# Side-chain changes in a minibinder for a bacterial translation initiation factor

The starting design was a 64-residue minibinder, two helices joined by a short loop, and its target was a bacterial translation initiation factor. At the outset, the binder could not be placed on the target with any confidence. All structures and outcomes described here were predicted by computer, and none came from an experiment.

Target sequence: MSREQSKRVYSTEQPVPRTARKENPAVPASGTPAPPERQQVTVRLERKGRGGKTVSVISGLQGAASEREALLKQLKTRLGTGGTVREDVLEIQGDHRDALCRMLQGLGYRPKRSGG

Starting binder sequence: SNEEELEAFKIRIKELLIDFSDYFYDKLDKIAEESESEEILEIIDRIYDLHEETNEEIIAYLDQ

Structure prediction before any mutation:
């Protein structure tokens, strides 16, 4: 409560959101993703959009975008439902967390089911 | 073989279901984004659920 010493007002009048310099110029090696069993893959449920649709979201996958697209196609074909790649995650329509975990385990991943 | 032909047929149907579902969900999403009506959004939410239930039944039938 020593308020006169602390101007709680962040008198930084430039609220310039600076992209974090923490990522250092070191570019992550883009060539070799970890083996599937070492990727920290999670499968979770979300409700998305204004209509509140239920989607299963797979995150933690490594590798190129084309590899994620190929995996998504394989999963959608076996589930017979829609889905899309969004940035780093796969979104699959519906609550398919159990089936997705089994399919990912069959591909060598060790997915963690997240949330409930 | 007949078994291989049957499996190819099932895959074709699942791919058709995927294509339709992607199109249908995309259009429903757009309709939902255009609406401020809670009643309309509840109807759309129910339609999402019904479509997913139908997909699951079709897959279960194909995989019996």
């Amino acid at each position: 409560m020593s308020r006169e010493q602390s101007k709680r007002v962040y008198s930084t009048e430039q609220p310039v959101p600076r992209t974090a310099r923490k990522e250092n110029p070191a570019v992550p090696a883009s060539g070799t993703p970890a083996p599937p069993e070492r990727q920290q893959v999670t499968v979770r449920l979300e409700r998305k959009g204004r209509g509140g649709k239920t989607v299963s979201v797979i995150s933690g996958l490594q590798g190129a975008a084309s590899e994620r697209e190929a995996l998504l196609k394989q999963l959608k074909t076996r589930l017979g439902t829609g889905g899309t790649v969004r940035e780093d995650v796969l979104e699959i329509q519906g609550d398919h967390r159990d089936a997705l975990c089994r399919m990912l385990q069959g591909l060598g991943y060790r997915p963690k089911r997240s949330g409930g | 073989s007949n078994e291989e032909e049957l499996e190819a047929f099932k895959i074709r149907i699942k791919e058709l279901l995927i294509d339709f579902s992607d199109y249908f969900y995309d259009k429903l999403d757009k309709i939902a984004e255009e609406s401020e009506s809670e009643e309309i959004l509840e109807i759309i939410d129910r339609i999402y659920d019904l479509h997913e239930e139908t997909n699951e039944e079709i897959i279960a039938y194909l995989d019996q």

Each variant was made from the best design up to that point, called the baseline, and compared with it. Changes were always in the binder, and a plus sign joins those made together.

1. L41E ranked lower than the starting design and was set aside. It replaced a hydrophobic leucine in the second helix with a negatively charged glutamate. Neither design had a reliable position on the target, so no particular contact could account for the drop.

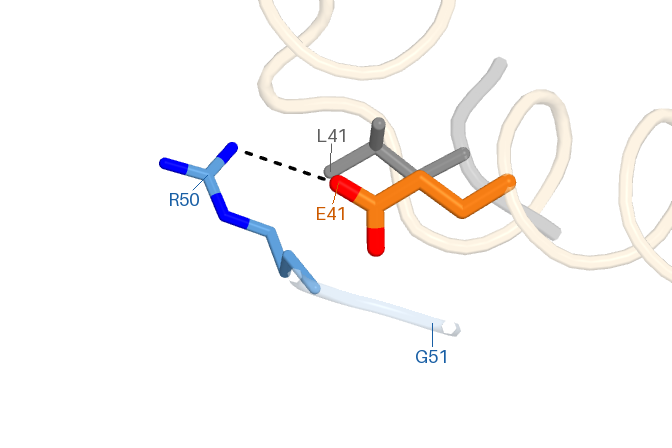
L41E near target R50 and G51, with the old side chain in gray, the new one in orange and the target's residues in blue. In every panel, a dashed line is a polar contact in that particular model; the text goes by what most predictions agree on, which may be fewer bonds.

2. D29Q scored below the baseline, which stayed as it was. Glutamine removed a negative charge from the first helix and lengthened the side chain. The binder's placement was still uncertain, leaving open what that charge might have been doing.

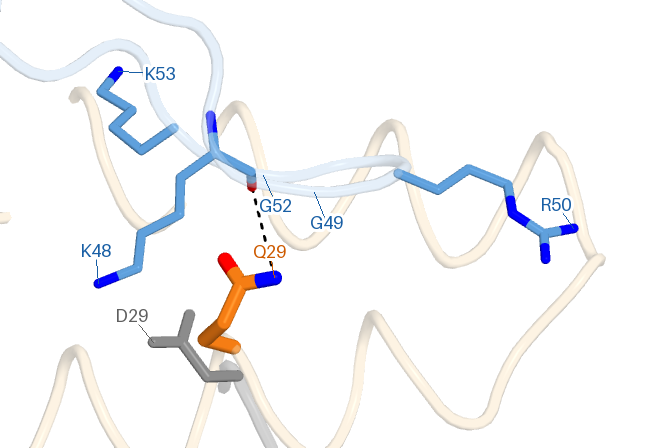
D29Q shown with target K48, R50 and K53.

3. E15D ranked about level with the baseline and was not kept. This first-helix change preserved the negative charge while shortening the side chain by one carbon. Once again, there was no trustworthy arrangement of the two proteins to interpret.

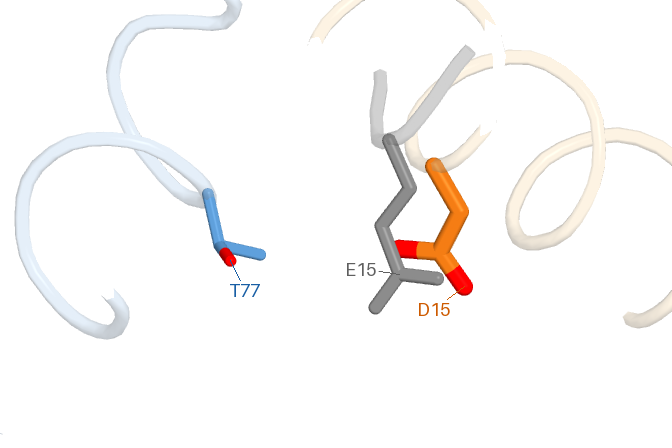
E15D beside target T77.

4. I18A ranked far higher and became the baseline. The binder now took up a well-defined position, with A18 of its first helix resting against target K76. Isoleucine is bulky and branches close to the backbone, whereas alanine has only a methyl group and favors helix formation. A reasonable inference is that the smaller residue let the helix approach a surface that had no room for isoleucine.

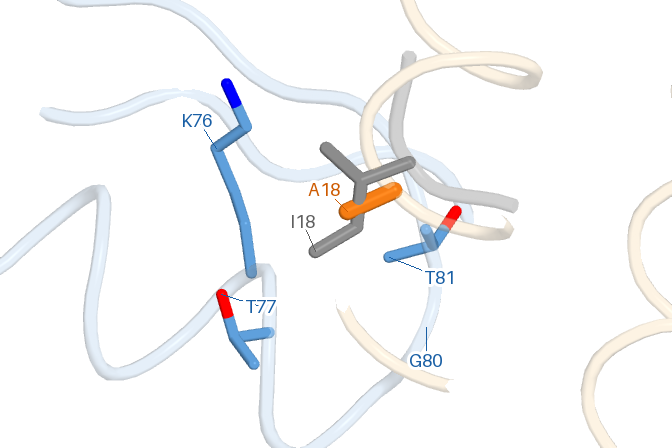
I18A with target K76, T77, G80 and T81.

5. E56K scored above the baseline and was carried forward with I18A. Glutamate at this second-helix position had lain against target H96. Lysine kept that contact and added a hydrogen bond to the backbone of target D95. Nearby, binder E52 traded its hydrogen bonds with target T81 and H96 for bonding to the D95 backbone as well. A positive side chain may have suited the neighborhood of these acidic residues better than another negative one.

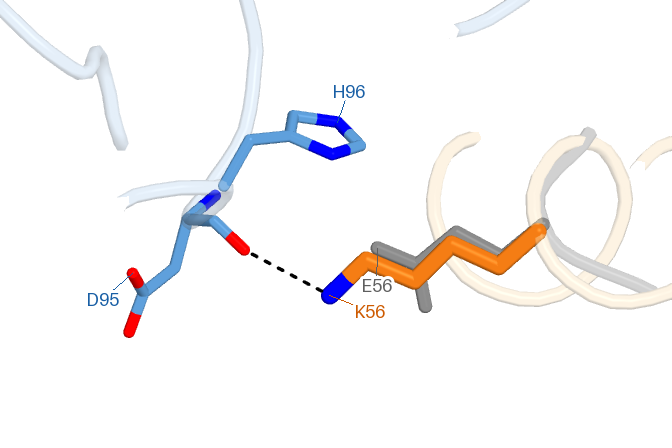
E56K next to target D95 and H96.

6. E15Q+A18L ranked far lower and was discarded. In the baseline, binder E15 had touched target T77 and binder A18 had touched target K76; after the changes, the binder could no longer be placed reliably. Renewed bulk at position 18 was the likelier cause, since isoleucine there had also fared poorly, but the lost charge at position 15 could have contributed.

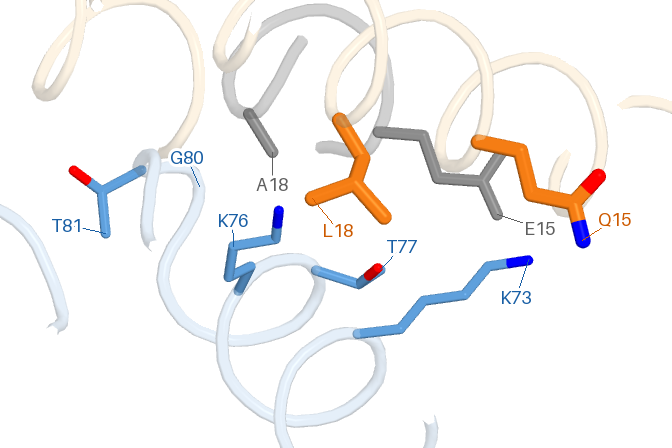
E15Q+A18L with target K73, K76, T77, G80 and T81.

7. D45S+I59V ranked higher, and both second-helix changes joined the baseline. Binder D45 had formed a salt bridge with target R47, whereas serine hydrogen-bonded to the backbone of target G51. Binder I59 had leaned on target L79 and G80, which the shorter valine only grazed, along with R78. In the binder's first helix, A18 gained contact with target T81 and K14 eased away from target T77. Smaller side chains may have let the helices settle differently, though neither change was tested alone. Giving up a salt bridge did not prevent an overall gain.

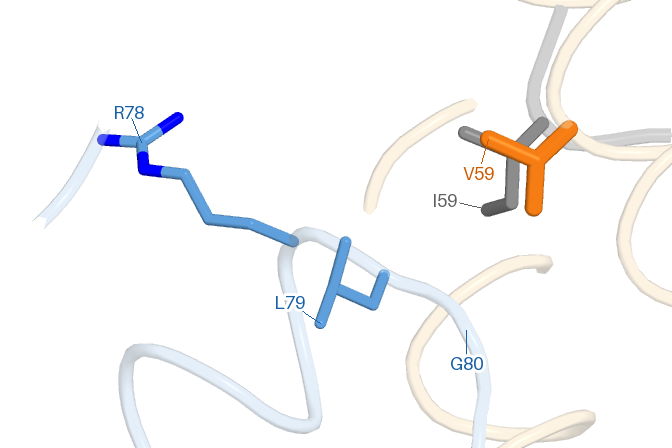
I59V beside target R78, L79 and G80.

8. D29Y+E33D scored far below the baseline and was dropped. Tyrosine still lay against target K53 but could not reproduce the salt bridge made by binder D29. Further along the first helix, shortening E33 left little of its contact with target R50. Other contacts shifted too: binder K14 gained packing against target T77 and R78, and binder Y48 bonded to the target T54 backbone, while binder A18, Y25 and Y48 lost packing against target T81, K53 and G51, respectively. The missing charge pair was a plausible cause, although the two changes could not be separated.

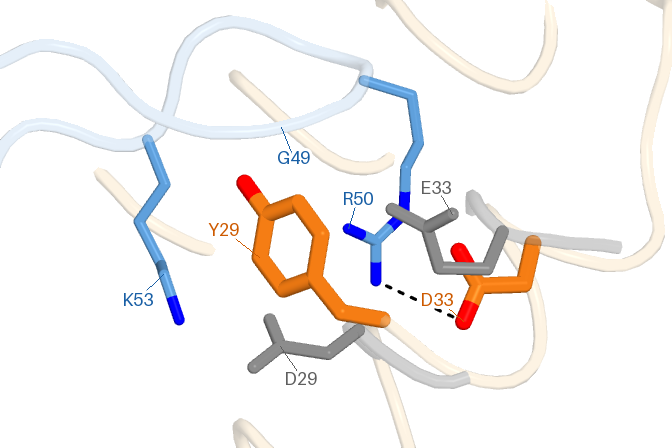
D29Y+E33D with target G49, R50 and K53.

9. With D29P, the design ranked lower, so aspartate stayed. Proline lost the salt bridge and scarcely reached target K53, and new packing between binder A32 and target R50 did not make up the difference. Proline can also distort a helix. Still, every variant that removed D29 had fallen behind, which suggested that its negative charge mattered.

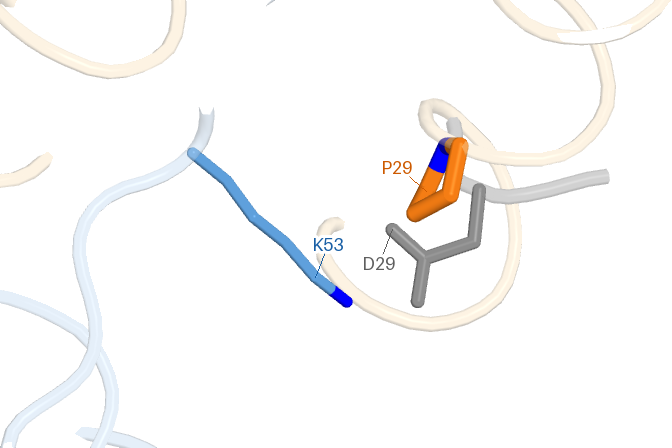
D29P beside target K53.

10. Y25Q+S45N scored on a par with the baseline and was not adopted. In the first helix, Y25 had lain against target K53 and Q93, and glutamine retained only the Q93 contact. Asparagine at binder position 45 kept the hydrogen bonding to the target G51 backbone and extended it to G52. A loss and a gain may have cancelled, or both changes may have mattered little.

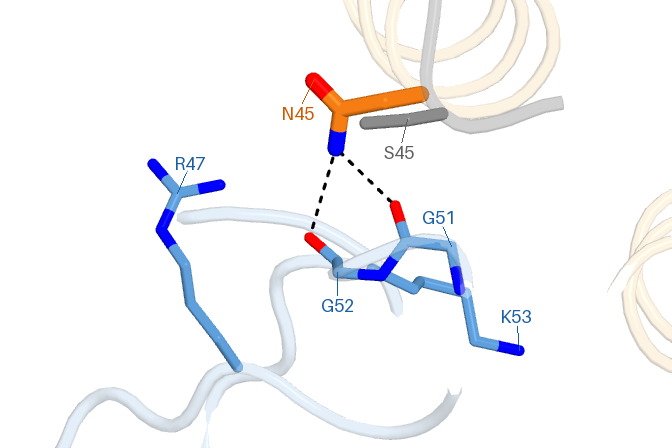
S45N with target R47, G51, G52 and K53.

11. Y25W+Y48K ranked far lower, leaving the baseline in place. Tryptophan preserved the contacts of binder Y25 with target K53 and Q93. In the second helix, Y48 had covered target G51 and K53, but lysine met only K53, bringing like charges together. Binder E33 also lost its packing against target R50, and binder S45 its hydrogen bond to G51. These losses pointed toward Y48K, though this variant did not isolate it.

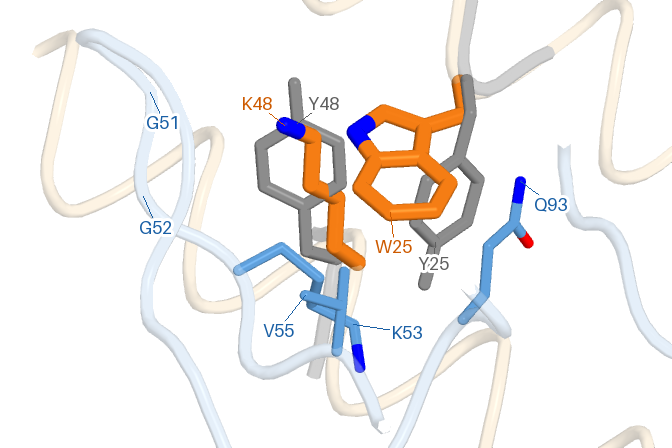
Y25W+Y48K with target G51, G52, K53, V55 and Q93.

12. Y48E scored below the baseline and was not retained. Glutamate stayed against target K53 but lost target G51, and binder A18 lost its contact with target T81. A negative charge might seem a natural partner for lysine, yet no salt bridge appeared. With variants of either charge ranking lower, position 48 seemed to need the broad surface of a ring.

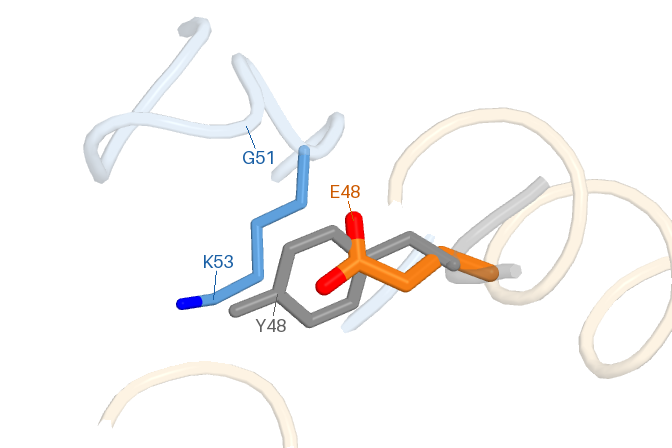
Y48E near target G51 and K53.

13. K14H left the ranking essentially unchanged and was not carried forward. Lysine in the first helix had only brushed target T77, R78 and G80. Histidine settled against T77 and hydrogen-bonded to the backbones of T77 and R78. Meanwhile, binder A18 lost packing against target K76 and T81, as did binder Y25 against target K53. The local gains may have been offset further along the helix.

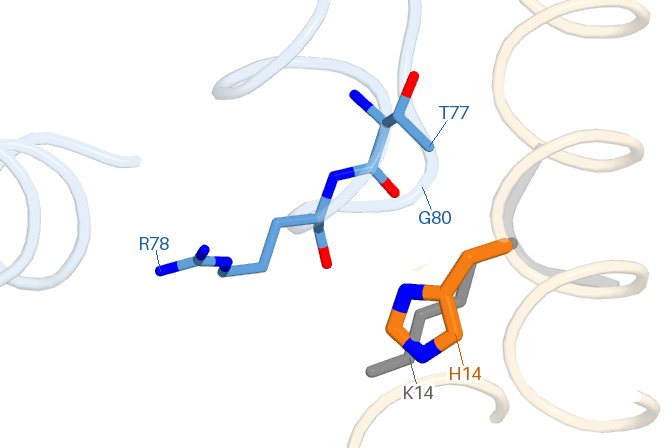
K14H with target T77, R78 and G80.

14. N55K scored about the same as the baseline, which was retained. Asparagine in the second helix had hydrogen-bonded to the target G80 backbone; the longer lysine bonded to target T81 and Q93 and lay along T81. Binder K14 gained contact with target G80, and binder D22 with target G82 and Q93. However, binder S21 lost its packing against T81, and binder E52 its bond to the target D95 backbone. One polar network had apparently replaced another of similar value.

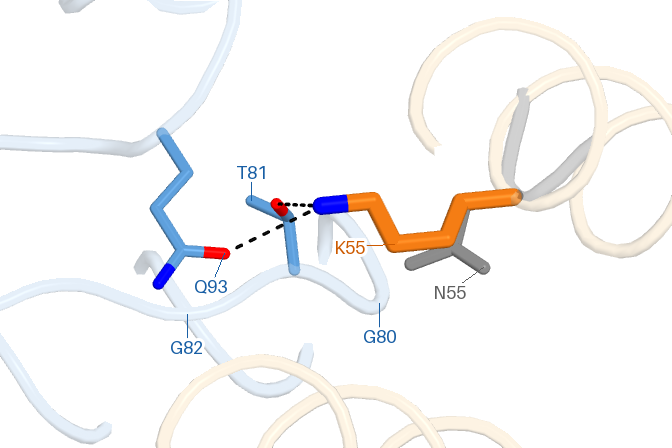
N55K among target G80, T81, G82 and Q93.

15. E52K+N55T ranked far lower and was set aside. Binder E52 had rested on target G94 and hydrogen-bonded to the D95 backbone, while lysine only skimmed target T54 and G94. Threonine at binder position 55 touched target G80 without the former hydrogen bond. Glutamate can accept a hydrogen bond from a backbone NH group, which lysine's side chain cannot. N55K had lost the same backbone bonds without penalty, so the lack of replacement bonds or the charge reversal may have mattered here.

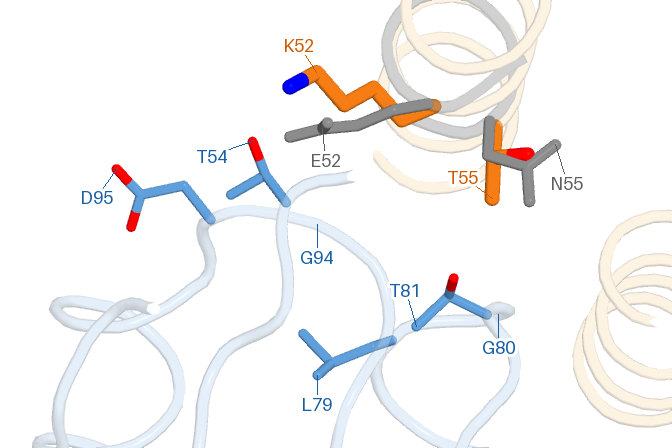
E52K+N55T with target T54, G80, T81, G94 and D95.

16. D22S scored below the baseline and was discarded. Aspartate in the first helix had made a salt bridge with target K76 and a hydrogen bond to the target G83 backbone. Serine made only glancing contact with target K76, G82, G83 and Q93, although binder A18 gained packing against target G80. The short, neutral side chain probably lacked both the reach and the charge that suited this site.

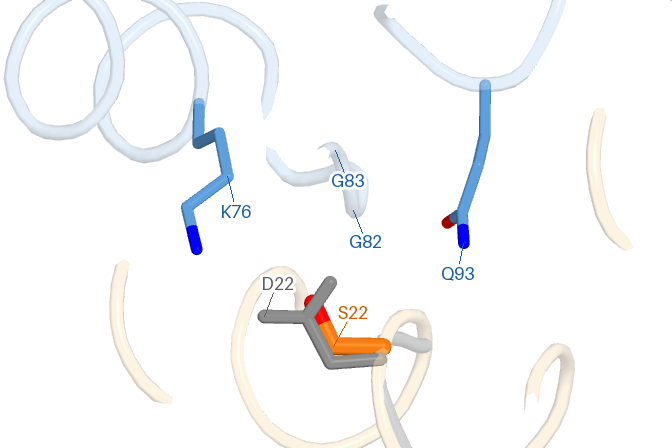
D22S with target K76, G82, G83 and Q93.

17. K14L+Y25W ranked alongside the baseline, and neither change was kept. Leucine sat more fully against target T77 than lysine had, tryptophan maintained the contacts with target K53 and Q93, and binder A18 lost its packing against target T81. Tryptophan was tolerated in this pairing, strengthening the inference that Y48K had driven the drop in variant 11.

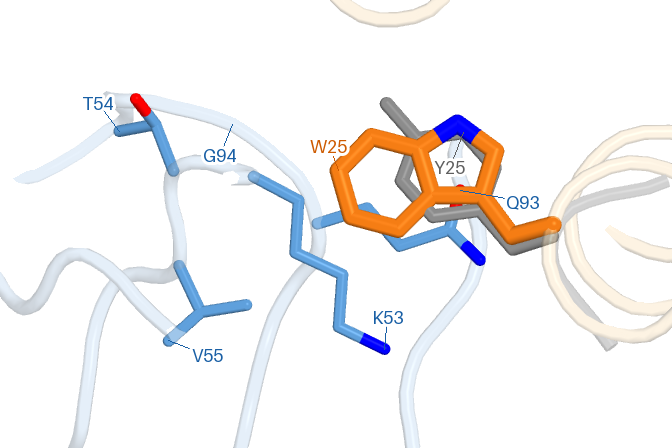
Y25W with target K53, T54, V55, Q93 and G94.

18. E36A made no appreciable difference to the ranking, so the baseline stood. Both glutamate and alanine, in the loop between the binder's helices, lay at the very edge of contact with target R50. Being near an opposite charge had apparently counted for little without a direct salt bridge.

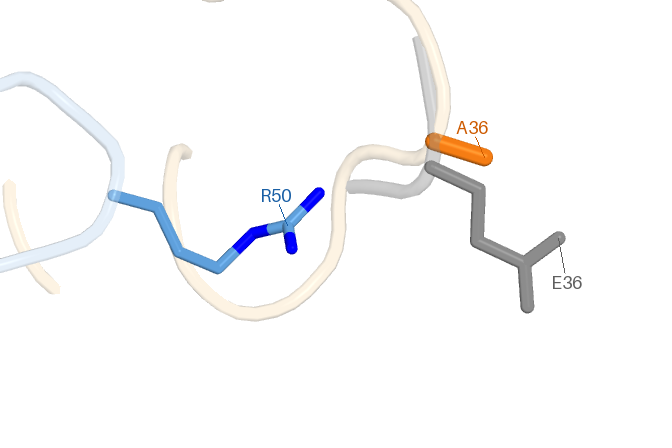
E36A near target R50.

19. Y48F scored level with the baseline, and tyrosine was kept. Phenylalanine covered target G51 and K53 as tyrosine had, and binder A32 gained contact with target R50. The two side chains differ only by a hydroxyl group. Set beside the lysine and glutamate variants, this result suggested that the ring was the useful part.

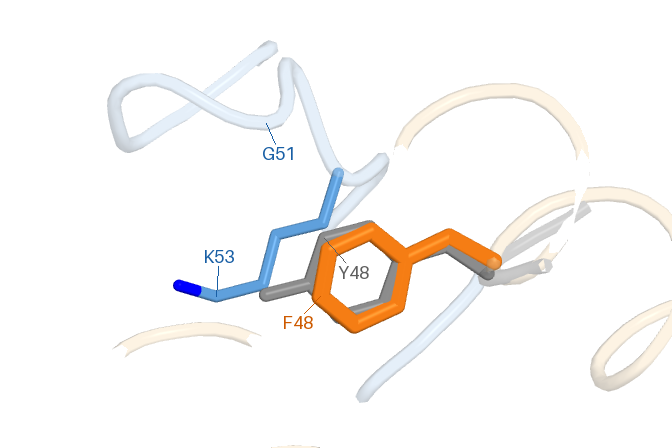
Y48F beside target G51 and K53.

The best design overall was variant 7, which carried I18A+D45S+E56K+I59V. It ranked far higher than the starting design and had a confidently predicted interface.

Final binder sequence: SNEEELEAFKIRIKELLADFSDYFYDKLDKIAEESESEEILEIISRIYDLHEETNKEIVAYLDQ

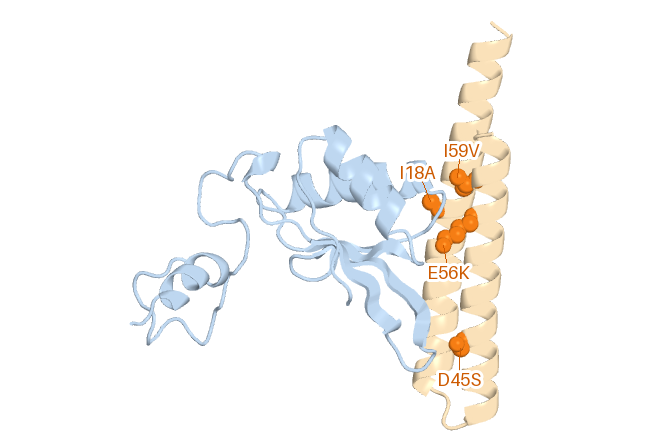
The final complex, with the target in pale blue, the binder in pale orange and the side chains that differ from the start as orange spheres.

Taken together, the predictions favored a binder whose first helix sat close to the target's K76 to G83 stretch. That meant a small side chain, alanine, at binder position 18, and an aspartate at position 22 to engage target K76 and the G83 backbone. Binder E15, L17 and S21 filled out this patch against target T77, G80 and T81.

Around target R50 to K53, the predictions favored an acidic residue at binder position 29 to pair with K53, and tyrosine or phenylalanine at position 48 to lie across G51 and K53. Binder Y25 spanned target K53 and Q93, although glutamine and tryptophan were each tolerated in a paired change. Serine or asparagine at binder position 45 reached the target backbone, while binder A32, E33, S35 and L41 surrounded R50.

Toward target G94 to H96, the favored arrangement was glutamate at binder position 52 and lysine at 56, each bonding to the D95 backbone. Between them in the sequence, position 55 did equally well with asparagine or lysine, both of which hydrogen-bonded to the target.

The predictions argued against bulk at binder position 18, removal of the acids at 22 and 29, a charged residue in place of the ring at 48, glutamate at 41, and the combination E52K+N55T. Changes at the fringe, at positions 14 and 36, brought no benefit, and extra contacts alone were no guarantee of a higher rank.